The nanobody covered a patch of strands and loops on an acyltransferase from Bacillota, a surface mixing charged and polar side chains with aromatic rings and prolines.

Target sequence: MKNTIFIADKKAHISVNGNLKLNANTMVRDNGRSTICRFDKNSQAVFGTDSTSVQLYYGCDLIVFEGGNFEFLGGFCNSDTKIRCKNRIFIGKNAVISHNVTIQDFDGHQLYETDEHGEKKEKAISAPVIIEDNVWIASGAKILKGVRIGTGSVVAAGSVVVSDIPPHCLCAGVPARVIKENIQWE

Starting nanobody: QVQLVESGGGLVQPGGSLRLSCAASGSDFKESSQGWYRQAPGKQRELVAHISSSGFEYYADSVKGRFTISRDNAKNTVYLQMNSLKPEDTAVYYCNEESGSGGGGGGGGGSFSFSWGQGTQVTVSS

Backbone model:
């Protein structure tokens, strides 16, 4: 694939069960940036099912860090979308992920709270991100650690999702909130 | 073509229990998600419980702790166990199955399908 950087550790396990397209987009011109796929030691990645396709458009950034578990069962990421996985990221079927989306299952630095005695309260630095089937994530949205986005839901452009979204909901904002229930999209 | 057949509705007193079943055919059941919706007279159809293709369960706040969704992939059947039933649970209950097909092609997104059963009446009355 043209302008693609694909780096896999010898101990990474990568399964491609369908058609995988990297750094390709039939709708717009090439933006001149490489799509990067990197799979570190003991990482796992699954792309597609026997009946689905997965596509990352131009300038996408997919990094599965040591020990991370990544699954993307069908759909596409538009240009410049970044996916960084240290724990687990699951993306179901019929995913529509627009451009400049960030999906990251870890914090870059430790965040902690203090209790009533001033003592550091430990918090997890990573937690799984689960994006169920038929989810539409609009341009510029950010999906942060520990989030589950339910089947058929839509994340509006520019939203920052920090908590679970029920099935068939539209969510929007920073932080994102459910603004409409019982929706479908096509 | 996907077909969904609900059963198990009926008349029950407040505090009682019912178990709804929905048998599916013509679909890849284990790779799909299933839900139970309900519609009371004069109201919109609302999601009651959902089980995703990955097995994650969701419950509406009005039924949490009282209803349990489950499925048997060997029988292509999804269940709704309804306990501690209240008059406000009276509605027609509909089974739904959703699947994502073939997404990610070069020409755009895939398709998403919805299939509905015919509904089964649940009446909770003293």

Numbering ran sequentially along each chain, without an antibody numbering scheme. All structures and binding changes were computed from modelled interfaces, not measured. Each design was made from, and compared with, the best so far, called the template. Replacements were always in the binder.

## Design 1

Phe56Leu/Gly103Asp/Phe114Tyr gave weaker predicted binding, and the template stayed. In CDR2, Phe56 had rested against target Arg148. In CDR3, Gly103 had grazed target Asn94, and Phe114 had lain against His168 and Gln184. The variant could not be placed reliably, so its contacts could not show which replacement mattered.

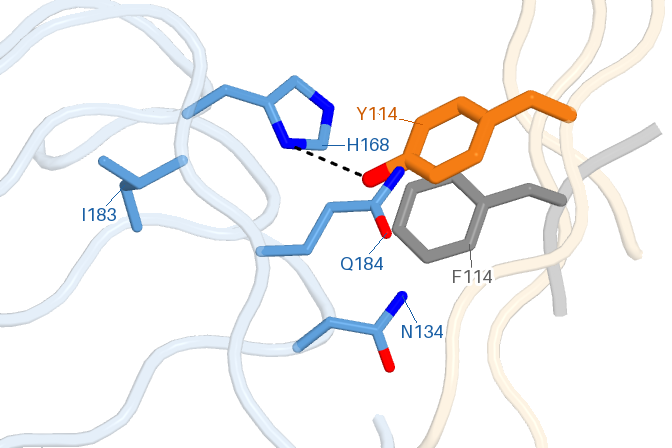
Phe114Tyr near target His168 and Gln184, with the old side chain gray, the new one orange and target residues blue. These views use one predicted model apiece and draw its polar contacts as dashes; the description keeps to bonds found in a majority of the models.

## Design 2

Predicted binding was weaker with Ser33Tyr/Ser111Tyr, which was dropped. The serines, in CDR1 and CDR3, had lightly touched target Thr151 and Asn94, respectively. No dependable binding mode emerged, perhaps because one or both sites lacked room for a ring.

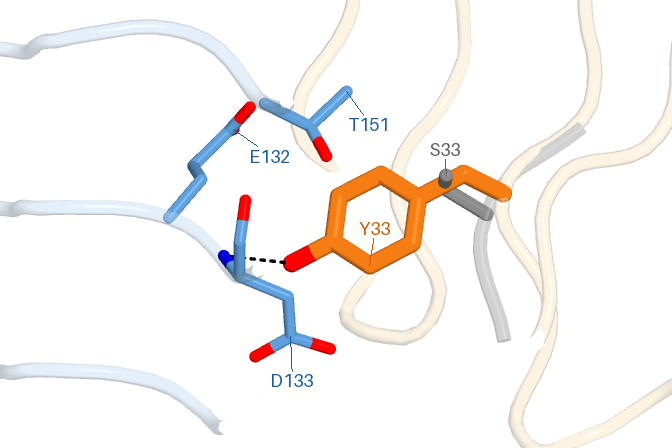
Ser33Tyr with target Glu132, Asp133 and Thr151.

## Design 3

Glu98Ser/Ser111Asn was predicted to diminish binding greatly and was discarded. Glu98 in CDR3 had leaned against target His168 and hydrogen-bonded to it, a reach that serine probably could not match. However, the Ser111 site near target Asn94 changed too, and the modelled complex was too uncertain to separate the effects.

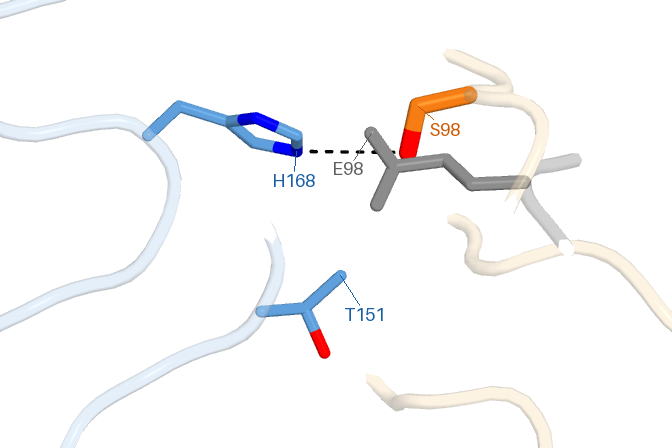
Glu98Ser with target Thr151 and His168.

## Design 4

Gln34Met/Phe112Val/Phe114Tyr was predicted to boost binding and became the template. Val112 in CDR3 kept the phenylalanine's contact with target Asn134 and added Trp185. Tyr114 left target His168 but stayed against Gln184 and hydrogen-bonded to the Trp185 backbone, plausibly through its added hydroxyl. Position 34 in CDR1 had no consistent contact before or after.

Elsewhere, binder Ser33 and Ser53 gained hydrogen bonds to target Asp133, and Ser53 one to Lys93. Binder Ser52 lost its bond to Glu132, Glu31 its backbone bond to Lys93, and His50 its contact with Pro167. Tyr114 had also appeared in design 1, so its value could not be judged apart from its companions.

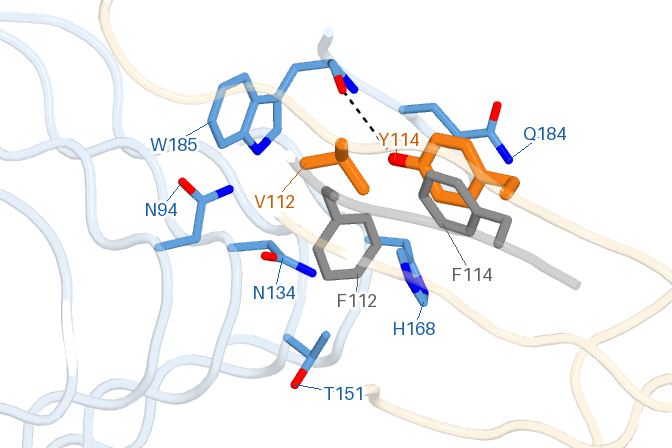
Phe112Val/Phe114Tyr with target Asn134, His168, Gln184 and Trp185.

## Design 5

With Ser101Gly/Gly107Lys, predicted binding was essentially unchanged, and the template was retained. Position 101 skimmed target Asn94 as either residue, while Lys107 gave up the glycine's faint contact with target Tyr57 and found no lasting partner. Both CDR3 sites seemed peripheral.

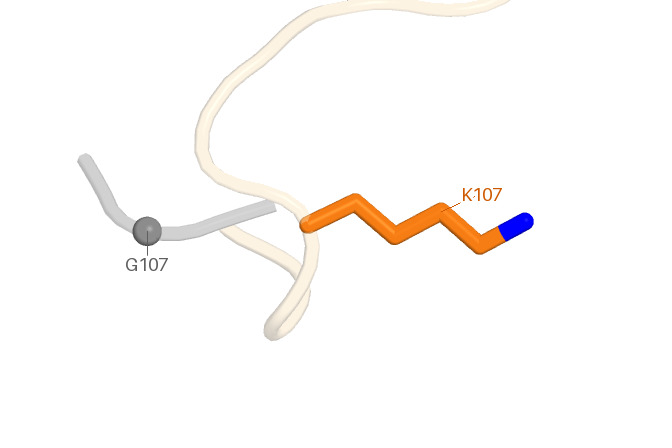
Gly107Lys, with the old binder laid onto the new pose and no target residue close enough to draw.

## Design 6

Ser52His/Phe56Ile/Gly103Ile made predicted binding much weaker and was set aside, with no trustworthy placement. In the template, Phe56 lay across target Phe90, Ile130, Glu132 and Arg148, a broad surface that a flat ring might cover better than a branched chain. Ser52 in CDR2 had brushed target Glu132, Asp133 and Thr151, and Gly103 target Ser53 and Asn94, so crowding was also possible.

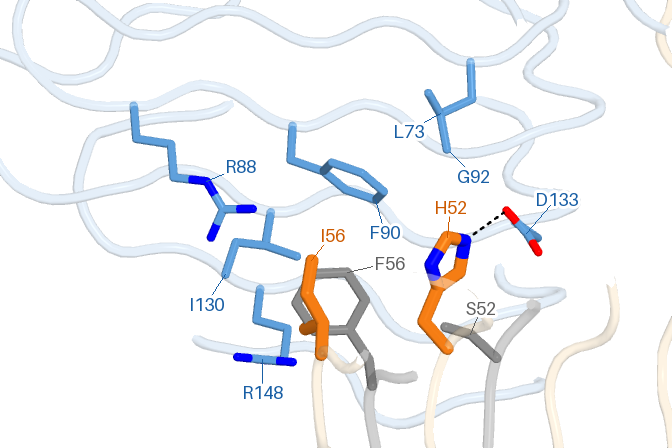
Phe56Ile/Ser52His with target Phe90, Ile130, Asp133 and Arg148.

## Design 7

Predicted binding was far weaker for Glu57Thr/Glu98Ser, which was not kept and had no well-defined pose. Glu57 in CDR2 had bonded to target Arg148 through its backbone, which threonine could in principle still do. Suspicion therefore fell on the loss of Glu98 beside target His168, shared with design 3, though that replacement was never tested alone.

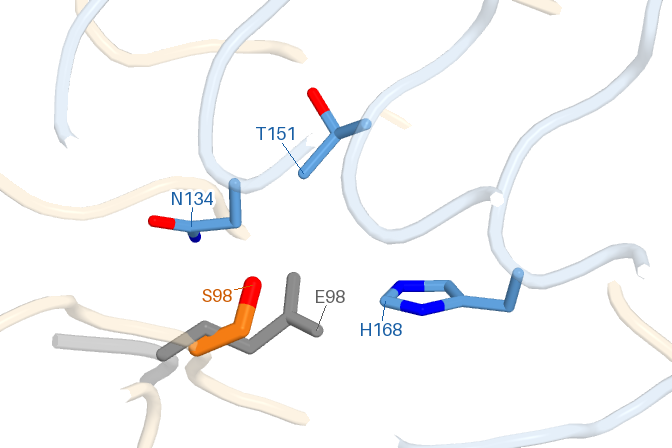
Glu98Ser with target Asn134, Thr151 and His168.

## Design 8

Glu31Asp/Gly105Asp gave stronger predicted binding and was carried forward. In CDR1, the shorter Asp31 preserved the glutamate's hydrogen bond to target Ser51 and its packing and salt bridge with Lys93. In CDR3, Asp105 extended a light contact with target Gln55 to Thr26 and Lys21, whose positive charge may have suited the acid. Binder Lys30 also gained a hydrogen bond to target Ser51, and His50 settled against His168.

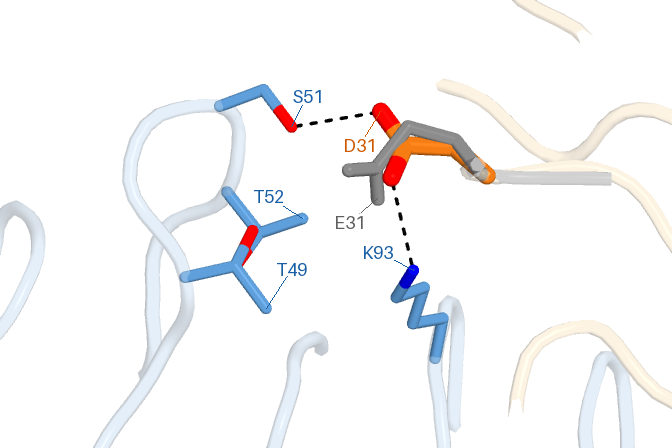
Glu31Asp with target Ser51 and Lys93.

## Design 9

Gly100Arg/Gly106Phe, both in CDR3, was predicted to diminish binding sharply, so the template stood. Arg100 firmed up light contacts with target Asn94 and Asn134, hydrogen-bonding to the latter. But Phe106 lost the glycine's backbone bonds to target Met27 and Gln55 and only grazed nearby residues. The binder shifted, bringing framework Leu47 against target Pro167 while Lys30 and Asp31 lost their bonds to Ser51, and Lys30 its bond to Lys93. The losses apparently outweighed the gains.

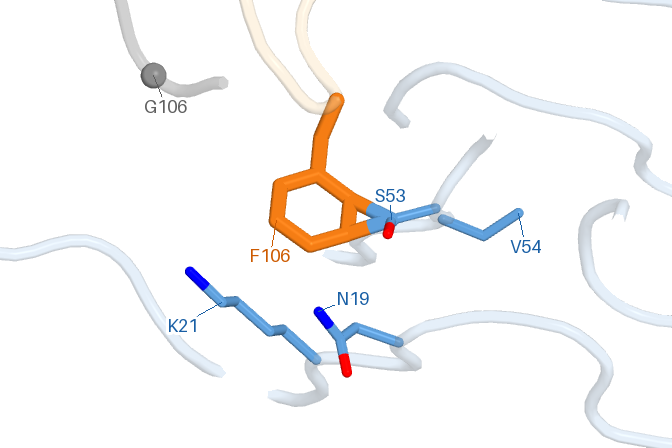
Gly106Phe near target Lys21 and Ser53, with the old binder laid onto the new pose.

## Design 10

Predicted binding was stronger with Asp28Ile/Tyr58Trp/Ser101Arg/Gly109Tyr, which became the template. Trp58 in CDR2 kept the tyrosine's place against target Pro166 and Pro167, perhaps offering the prolines a broader aromatic face. Tyr109 in CDR3 rested on target Met27, whereas glycine had only skimmed Phe76. Position 28 in CDR1 still had no regular partner, Arg101 still just grazed target Asn94, and binder His50 lost its packing with His168. No single replacement could be credited.

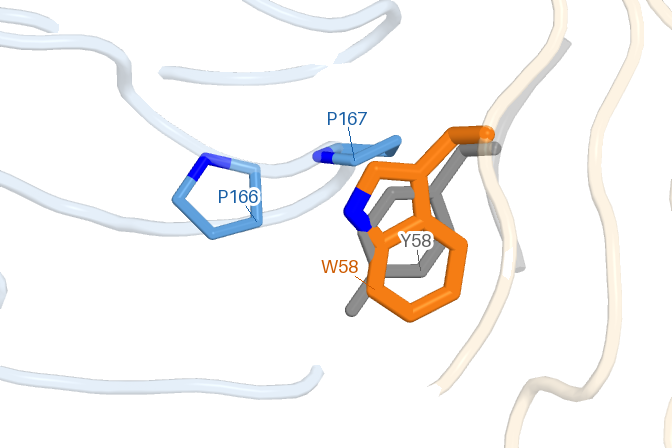
Tyr58Trp with target Pro166 and Pro167.

## Design 11

Lys30Gln/Ser52Arg/Gly104Tyr/Tyr109His gave much weaker predicted binding and was abandoned. Lys30 in CDR1 had formed a salt bridge with target Asp50, impossible for neutral glutamine, along with bonds to Ser51 and Lys93. Tyr109 had covered target Met27. Ser52 and Gly104 had sat lightly against the target, near Asp133 and Phe76 respectively, and large side chains may not have fitted. Without a credible pose, the cause remained open.

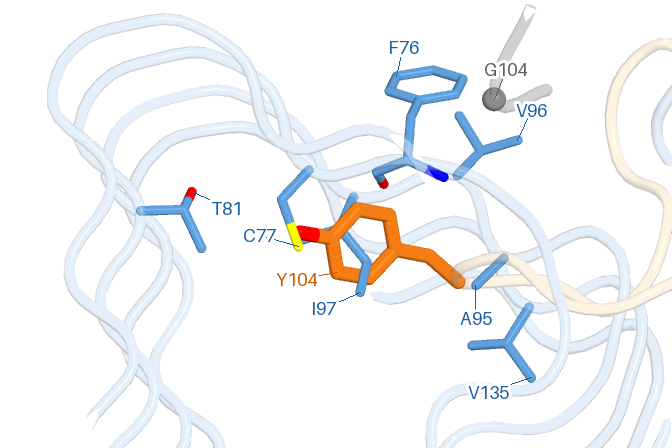
Gly104Tyr near target Phe76, Cys77 and Val96, with the variant laid onto the earlier design's pose.

## Design 12

Ser53Asp/Ser54Tyr, in CDR2, was predicted to diminish binding strongly and was not adopted. Ser53 had lain against target Lys93 and hydrogen-bonded to Asp133. Asp53 formed a salt bridge with Lys93 but put negative charge beside Asp133, probably a costly trade. Tyr54 spread from target Phe90 onto Leu73, Gly92 and Asp133, bonding to Asp133 and the Lys93 backbone. Despite further gains elsewhere, binder Lys30 lost its links to Asp50 and Lys93, and Asp31 its bond to Ser51.

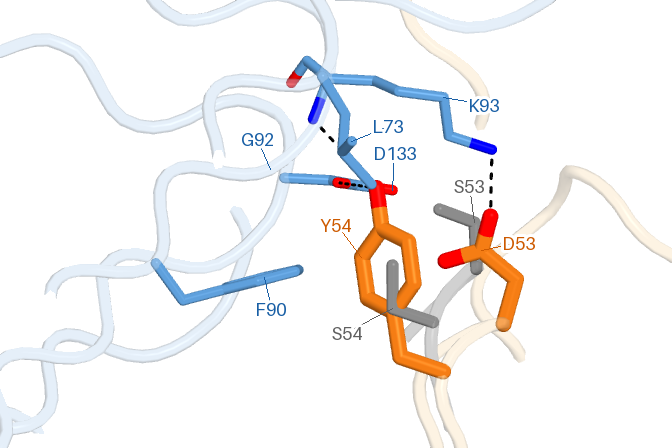
Ser54Tyr/Ser53Asp with target Leu73, Phe90, Lys93 and Asp133.

## Design 13

Gly106Ile/Tyr109Ser left predicted binding about level, and the template stayed. Ile106 exchanged a backbone bond to target Gln55 for packing against Lys21. Ser109 gave up target Met27 and merely brushed Phe76 and Val96. Either the changes offset each other or neither original contact was essential.

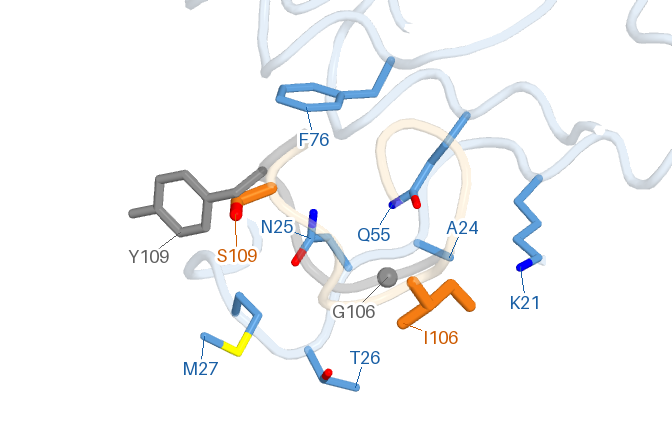
Gly106Ile/Tyr109Ser with target Lys21, Met27, Gln55 and Phe76.

## Design 14

Ser33Ala/His50Asn was predicted to boost binding and became the template. Ala33 lost the serine's hydrogen bond to target Asp133, remaining in light contact with it and Thr151. In CDR2, His50 had pressed against target Thr151, while Asn50 only grazed Thr151, Pro167 and His168. The contacts did not explain the gain, although smaller side chains might have eased crowding.

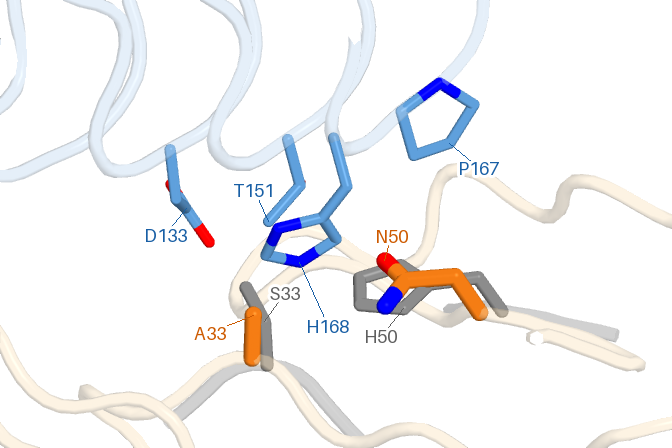
His50Asn/Ser33Ala with target Asp133, Thr151, Pro167 and His168.

## Design 15

Predicted binding was far weaker with Ser52His/Ser111Asp, which was rejected and could not be positioned with confidence. Ser52 had sat just against target Glu132, Asp133 and Thr151, and Ser111 had made a backbone bond to Asn94. Every design enlarging either serine had fared worse, suggesting limited room, though each carried other replacements.

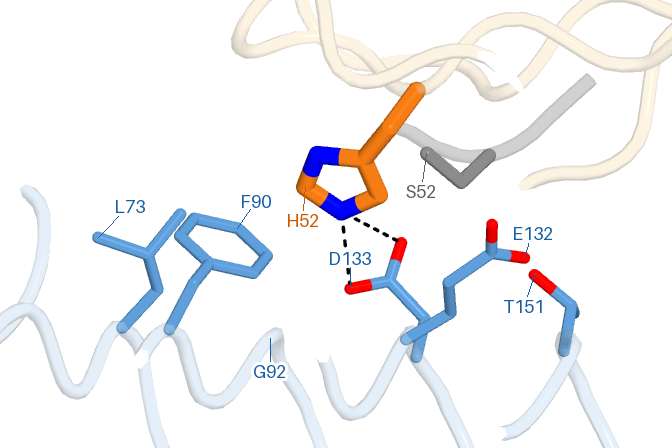
Ser52His with target Glu132, Asp133 and Thr151.

## What the target favored

Design 14 was the best overall, combining the replacements from designs 4, 8, 10 and 14. Its predicted binding was far stronger than the starting nanobody's, and its interface was modelled with confidence.

Its sequence: QVQLVESGGGLVQPGGSLRLSCAASGSIFKDSAMGWYRQAPGKQRELVANISSSGFEWYADSVKGRFTISRDNAKNTVYLQMNSLKPEDTAVYYCNEESGRGGGDGGGYGSVSYSWGQGTQVTVSS

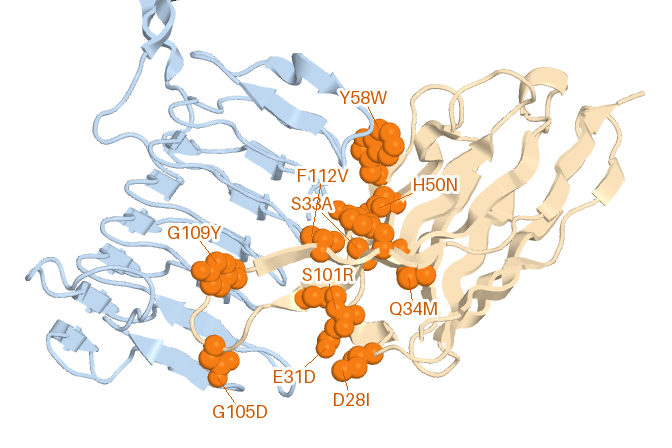
The whole final complex, with the target pale blue, the binder pale orange and side chains that differ from the start as orange spheres.

The predictions favored matched charges: binder Lys30 with target Asp50, Asp31 with Lys93, and Asp105 in a salt bridge with Lys21. They also favored hydrogen bonds from binder Ser53 to target Asp133 and from Glu98 to His168. Aromatic rings suited the broader surfaces, with binder Phe56 over target Phe90, Ile130 and Arg148, and Trp58 against Pro166 and Pro167. Binder Val112 and Tyr114 engaged the region around target Trp185, while Tyr109 on Met27 seemed more dispensable.

Compact side chains appeared preferable at binder positions 33, 50, 52 and 111. The predictions argued against an acid facing target Asp133, shortening Glu98, removing the Phe56 ring, and adding bulk where the CDR1 bonds were lost in exchange. Because replacements always came in groups, each of these preferences remained an inference.